Reading a binder against YjfJ, one mutation at a time

The target is the UPF0145 protein YjfJ, and the chain modelled here may be one domain of it.

Target sequence: MEEILIVTTNEVAGYRITEVYGEVFGLTTRSRNLFSSAGQQMKTVVGGEINGYTKLQHETRETSIDRMREEAKAKGANAIVAMRFDSSTFQNIDSVAAYGTAVKIEKI

Starting binder, a minibinder of 86 residues: SRNMREALRLFKQFLQMVVERGVDTIDGAKDLAAEFARNYSAENGVDPAILDDHIRKLYGDPDLDFDDISTLILGYLLRAVIDLNQ

This is the structural model for those sequences.
Amino acid sequence: MEEILIVTTNEVAGYRITEVYGEVFGLTTRSRNLFSSAGQQMKTVVGGEINGYTKLQHETRETSIDRMREEAKAKGANAIVAMRFDSSTFQNIDSVAAYGTAVKIEKI
Amino acid sequence: SRNMREALRLFKQFLQMVVERGVDTIDGAKDLAAEFARNYSAENGVDPAILDDHIRKLYGDPDLDFDDISTLILGYLLRAVIDLNQ
């Protein structure tokens, strides 16, 4: 019922960690350049959007977080601690990783 | 983490190879993603199950676009790096 709690710290104040399920992550890549025959879909979507660049990057981060949450939920976790983003841009390809440690916490 | 930074560094090498070889088709991108993973696994002794899963996902879905292929190879690289650092 409760959503997975995500924090960037190693602990959650007022809670103790009762189980550690290991590292979970959500990965997303998005490209802005189109290959010749394979790129028609991307030409339609990304059609030279300067204003769309920031929105695309934000959506990529949210997608990565959602993917990380799903992995944590599948492991039985109720929280993710030490959450980080790593991102990279190369040749108009953005890659975003959200990752952290999936845990179970309970109130002290 | 260190593992994620290493995976991203390797992913950039893959993207450099895409450019250097002039890959411009989905089938070509799949083949390069498979080649990159096979070479990395062979050079470093990655758990064969990790490579097998990557190959299965890459060739098992005919509707992948380049973003999907890129996400798959990055996922393989992260799992491979984690395996080697265990």

Every structure and every binding outcome in this talk comes from a structure prediction model, and none has been measured in a laboratory.

Candidate 1. The mutation is Asp24Glu, in the binder's loop after its first helix, and it is predicted to bind about as well as the starting design, which remains the current lead. Both side chains are acidic; glutamate is simply one carbon longer. The model doesn't settle on a trustworthy placement of the binder before or after the change, so we can't say what either residue meets on the target. Keeping the charge may be why so little changes, but that is only an inference.

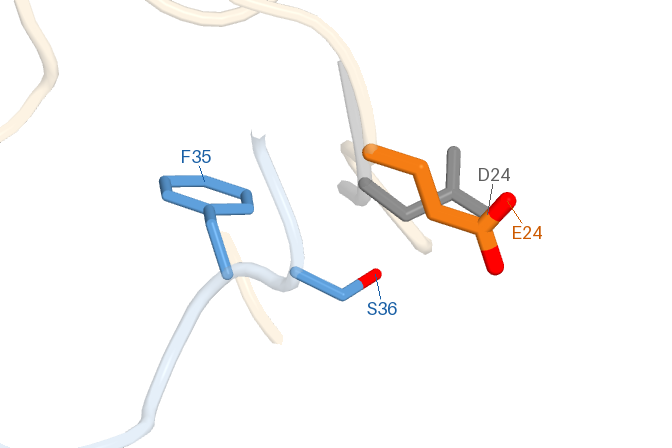
Close-up of Asp24Glu, with the old side chain in gray, the new one in orange and target residues Phe35 and Ser36 in blue. Each close-up shows one of several predicted models, with close polar atoms joined by dashes; a bond that most other predictions lack is treated as absent in the text.

Candidate 2. Next comes Lys12Arg, in the binder's first helix. It ranks level with the current lead, so the starting design is kept. Lysine and arginine are both long and positively charged, which may explain the lack of movement. The placement on the target is still unreliable for both versions, so no contact can be credited or blamed.

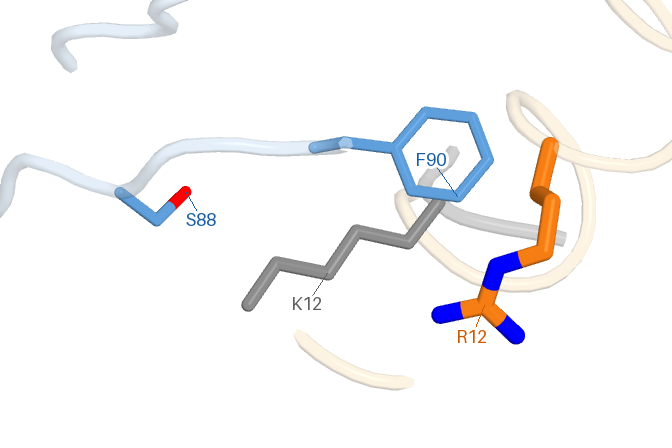
Close-up of Lys12Arg, with target residues Ser88 and Phe90 drawn.

Candidate 3. Here the mutation is Leu8Asn, also in the first helix, and no real change in binding is predicted. The lead stays as it was. This is a bolder swap, from a greasy side chain to a polar amide. Without a dependable pose on either side of the comparison, the contacts can't tell us why it makes no difference, and we shouldn't conclude that position 8 is unimportant.

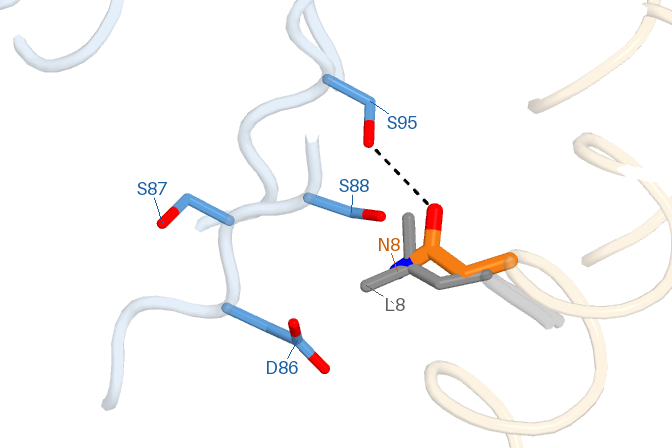
Close-up of Leu8Asn, with target residues Asp86, Ser87, Ser88 and Ser95 drawn.

Candidate 4. Leu15Tyr, further along the same helix, is computed to be neither favorable nor unfavorable, and the starting design stays in place. Tyrosine brings an aromatic ring and a hydroxyl where leucine has a compact, branched hydrocarbon. Once again the modelled placement is too uncertain to show what either side chain does at the target, so the result goes unexplained.

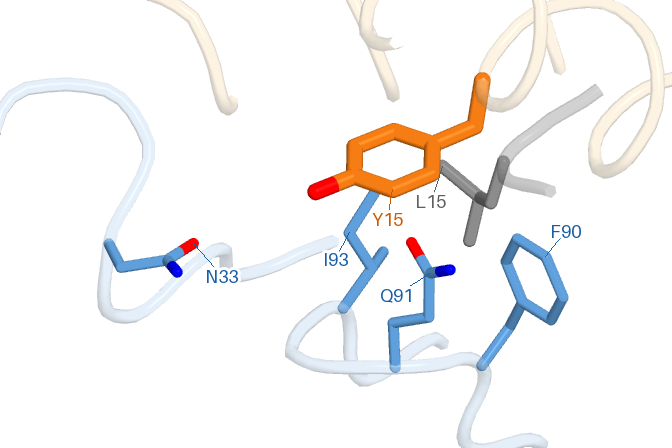
Close-up of Leu15Tyr, with target residues Asn33, Phe90, Gln91 and Ile93 drawn.

Candidate 5. Ser1Ile, at the very start of the binder chain, is predicted to bind worse than the current lead, and it is set aside. A small polar residue gives way to a larger hydrophobic one. The model offers no reliable contacts for serine or isoleucine here, so the loss can be noted but not traced to any particular interaction.

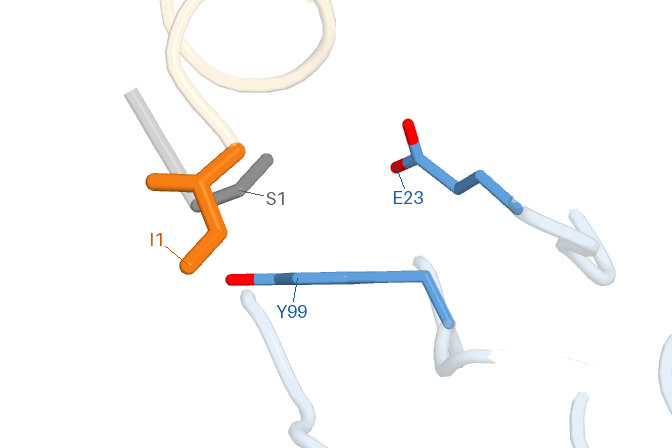
Close-up of Ser1Ile, with target residues Glu23 and Tyr99 drawn.

Candidate 6. The mutation is Phe11Gln, in the middle of the first helix, and it is predicted to boost binding by a large margin. It becomes the current lead, and Gln11 is carried forward. What Phe11 was doing is unknown, because the earlier pose can't be trusted. Gln11, by contrast, is modelled with hydrogen bonds to Thr29 and Ser95 of the target, both on strands. A likely reason is polarity: an amide can hydrogen-bond with these hydroxyl-bearing residues, and a phenylalanine side chain can't.

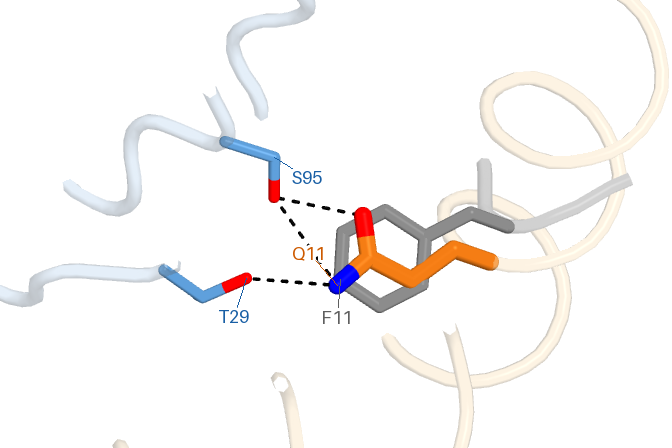
Close-up of Phe11Gln, with target residues Thr29 and Ser95 drawn.

Candidate 7. We return to the first residue with Ser1Arg, which ranks worse, so the lead keeps its serine. This time there are contacts to read. In the lead, the backbone of Ser1 hydrogen-bonds to target residues Asp86 and Tyr99, and the residue also rests against Tyr99. Arg1 still touches Tyr99, but both backbone hydrogen bonds are gone. Arginine might be expected to pair with an acidic neighbor, yet no salt bridge appears. The larger side chain may cost more than it brings.

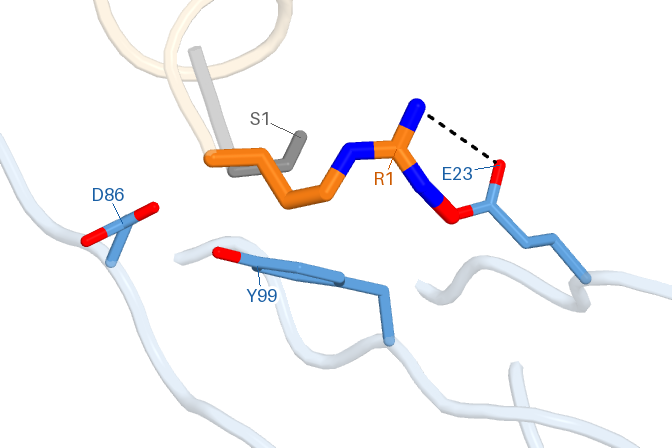
Close-up of Ser1Arg, with target residues Glu23, Asp86 and Tyr99 drawn.

Candidate 8. Val23Ile, in the loop after the first helix, is expected to bind about as strongly as the lead, which is unchanged. Val23 has no lasting contact with the target. Isoleucine, one carbon larger, makes only a marginal one with target Phe35. So slight a touch probably adds too little to matter.

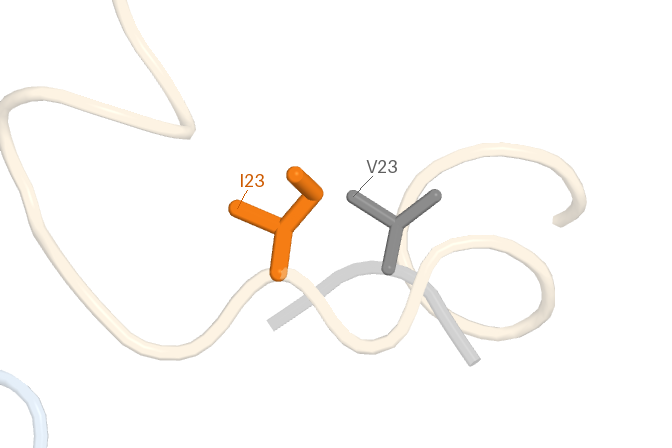
Close-up of Val23Ile, with no target residue close enough to be drawn.

Candidate 9. The mutation is Arg5Tyr, near the start of the first helix, and its predicted binding is much the same. The lead retains Arg5. That arginine only grazes Asp86 of the target, and Tyr5 makes no lasting contact at all. The charges of arginine and aspartate are complementary, but the contact being given up is faint, which may be why losing it costs nothing noticeable.

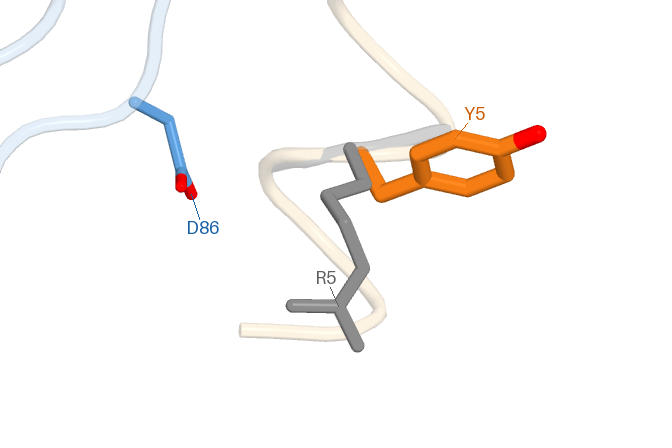
Close-up of Arg5Tyr, with target residue Asp86 drawn.

Candidate 10. Asp24Pro, back in the loop, also ranks on a par with the lead and is not adopted. Asp24 has no lasting target contact, while Pro24 lightly meets target residues Gln41 and Met42. The binder's whole pose shifts as well: Ser1 no longer rests on Tyr99, and Leu8 no longer rests on Ser87. Small gains and losses may cancel out, though the contacts alone can't establish that.

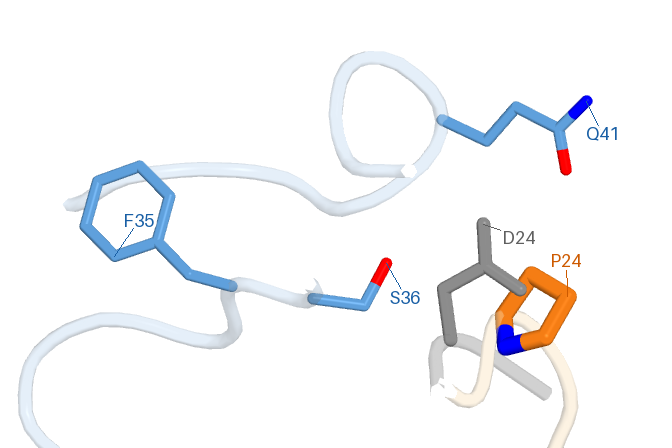
Close-up of Asp24Pro, with target residues Phe35, Ser36 and Gln41 drawn.

Candidate 11. With Val23Thr, the neighboring loop position is tested again, and again the prediction is essentially unmoved. The lead keeps Val23. Threonine is about the size of valine but carries a hydroxyl. It makes a marginal contact with target Met42, and the binder's Ile26 now rests on that same methionine. Neither addition registers in the predicted binding, and the contacts don't say why.

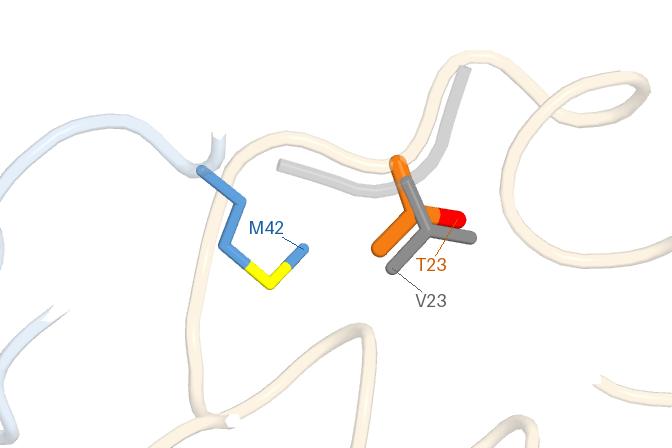
Close-up of Val23Thr, with target residue Met42 drawn.

Candidate 12. Gln11Asn revisits the first helix and is predicted to diminish binding, so Gln11 stays in the lead. Asparagine has the same amide group on a side chain one carbon shorter. It keeps the hydrogen bond to target Ser95 but loses the one to Thr29. The binder's Thr71 picks up a hydrogen bond to Thr29, which doesn't rescue the ranking. The plausible lesson is about reach: the right chemical group on a shorter arm may not serve both partners.

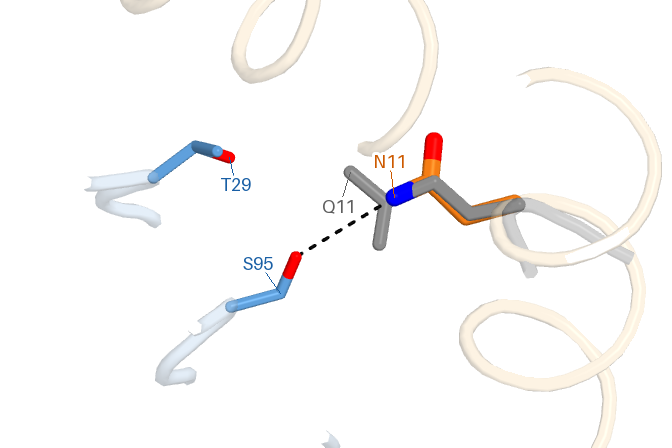
Close-up of Gln11Asn, with target residues Thr29 and Ser95 drawn.

Candidate 13. Ser1Trp puts a large aromatic residue at the first position, and it is computed to be unfavorable. Ser1 is retained. Trp1 actually touches more of the target, resting against Glu23, Phe25 and Tyr99, and its backbone still hydrogen-bonds to Tyr99. But the backbone hydrogen bond to Asp86 is lost, and the binder's Met4 gives up its contact with Phe25. The bulk of tryptophan may be displacing interactions that serine leaves intact.

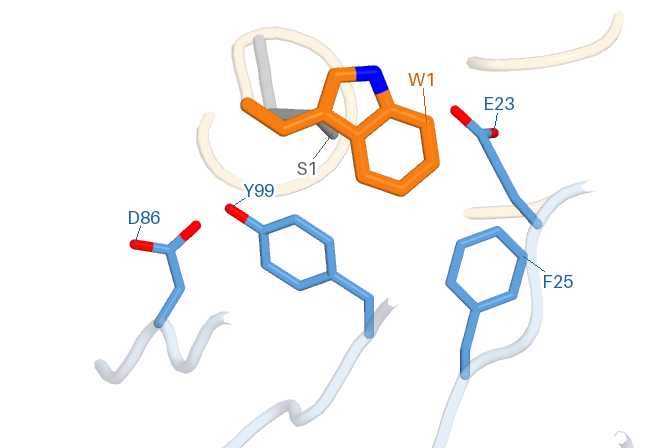
Close-up of Ser1Trp, with target residues Glu23, Phe25, Asp86 and Tyr99 drawn.

Candidate 14. Leu78Val, in the binder's fourth helix, is expected to be a stronger binder. It becomes the current lead, now carrying Gln11 and Val78. Both leucine and the smaller valine rest on target residues Phe25 and Leu27, so the direct contacts are unchanged. Elsewhere, the binder's Phe66 gains a contact with Leu34 while Met4 loses one with Leu27. These contacts don't clearly explain the gain; a slightly slimmer hydrophobic side chain may just fit better.

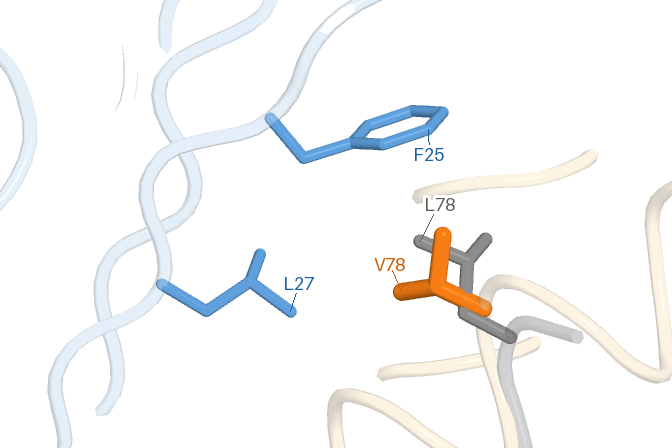
Close-up of Leu78Val, with target residues Phe25 and Leu27 drawn.

Candidate 15. Lys12Gln is predicted to leave binding about where it was, and the lead keeps Lys12. The contacts, however, do change. Lys12 lies against target Phe90, whereas the side chain of Gln12 hydrogen-bonds to Ser88 and to the backbone of Thr89. The binder's Arg5 also gains a salt bridge with Asp86, while Phe66 loses its contact with Leu34. One workable set of interactions seems to replace another.

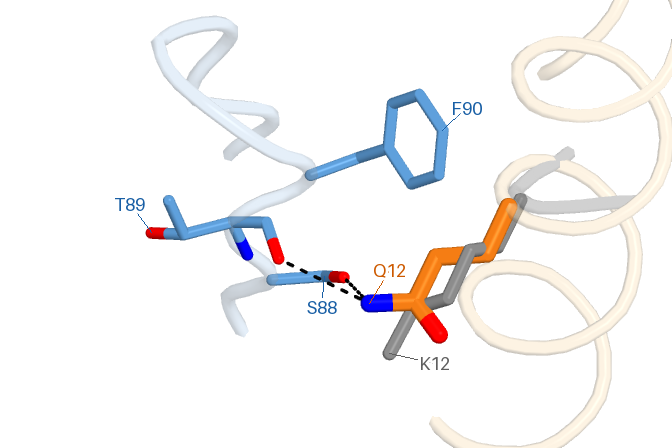
Close-up of Lys12Gln, with target residues Ser88, Thr89 and Phe90 drawn.

Candidate 16. Thr71Arg, in the fourth helix, ranks better and becomes the current lead. Thr71 rests on target Leu27, and its side chain hydrogen-bonds to the backbone of Thr29. Arg71 keeps Leu27, loses that hydrogen bond and lies along target Arg67, a neighbor of like charge that would normally be unwelcome. The pose also shifts: Ser1 trades its contacts with Asp86 and Tyr99 for hydrogen bonds to Glu23, which Met4 now touches too. This rearrangement may outweigh the charge clash, but the contacts can't prove it.

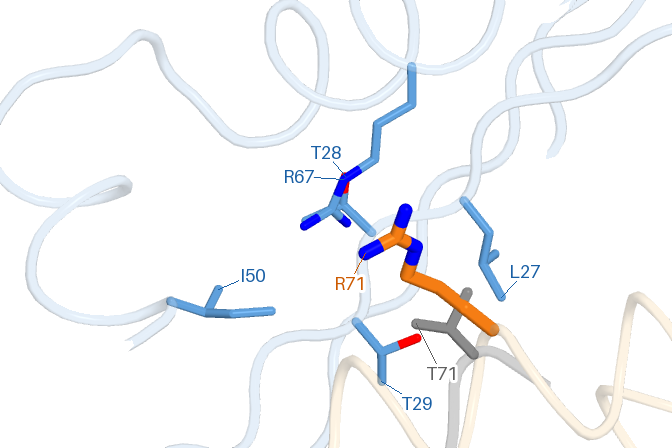
Close-up of Thr71Arg, with target residues Leu27, Thr28, Thr29, Ile50 and Arg67 drawn.

The overall best is this last lead, which carries Phe11Gln, Leu78Val and Thr71Arg. It ranks far better than the starting design, and its pose is modelled with confidence.

Final design: SRNMREALRLQKQFLQMVVERGVDTIDGAKDLAAEFARNYSAENGVDPAILDDHIRKLYGDPDLDFDDISRLILGYLVRAVIDLNQ

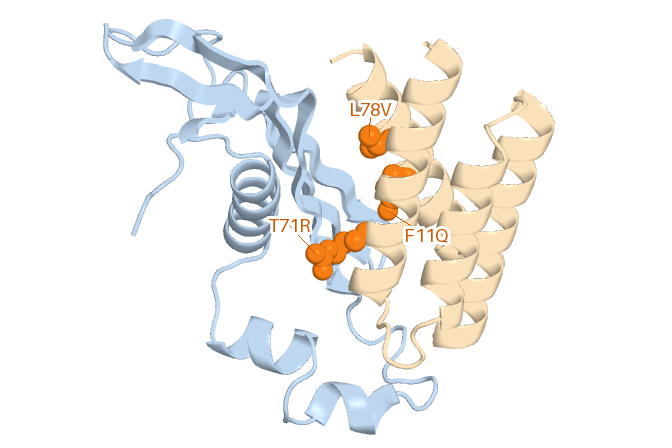
The whole final complex, with the target in pale blue, the binder in pale orange and the side chains that differ from the start as orange spheres.

So what does this target want from a binder? The predictions favor a mostly hydrophobic face on the first and fourth helices. In the final model, Met4, Leu8, Leu15, Val18 and Val19 line the first helix, and Phe66, Leu74 and Val78 the fourth. They meet target residues such as Phe25, Leu27, Phe90 and Ile93. Ile26 and Ala29, on the second helix, reach Phe35.

Polar and charged residues belong where they have partners. Lys12 and Asp67 form salt bridges with target Asp86 and Arg67, and Ser70 hydrogen-bonds to Thr29. At position 12, arginine and glutamine are predicted to do about as well as lysine.

Position 11 favors glutamine over both phenylalanine and the shorter asparagine. Its hydrogen bonds are not among the final model's listed contacts, though, so the explanation stays tentative. Position 1 favors a small serine: isoleucine, arginine and tryptophan all rank worse. Position 78 favors valine over leucine, and position 71 arginine over threonine, despite the nearby like charge.

Positions 5, 23 and 24 tolerate the changes tried, so they look like poor places to seek large gains. The neutral results at positions 8 and 15 came before there was a reliable pose, and they give no license to disrupt the hydrophobic face. What the predictions advise against is bulk at the first residue, and a side chain at position 11 that can't hydrogen-bond or is too short.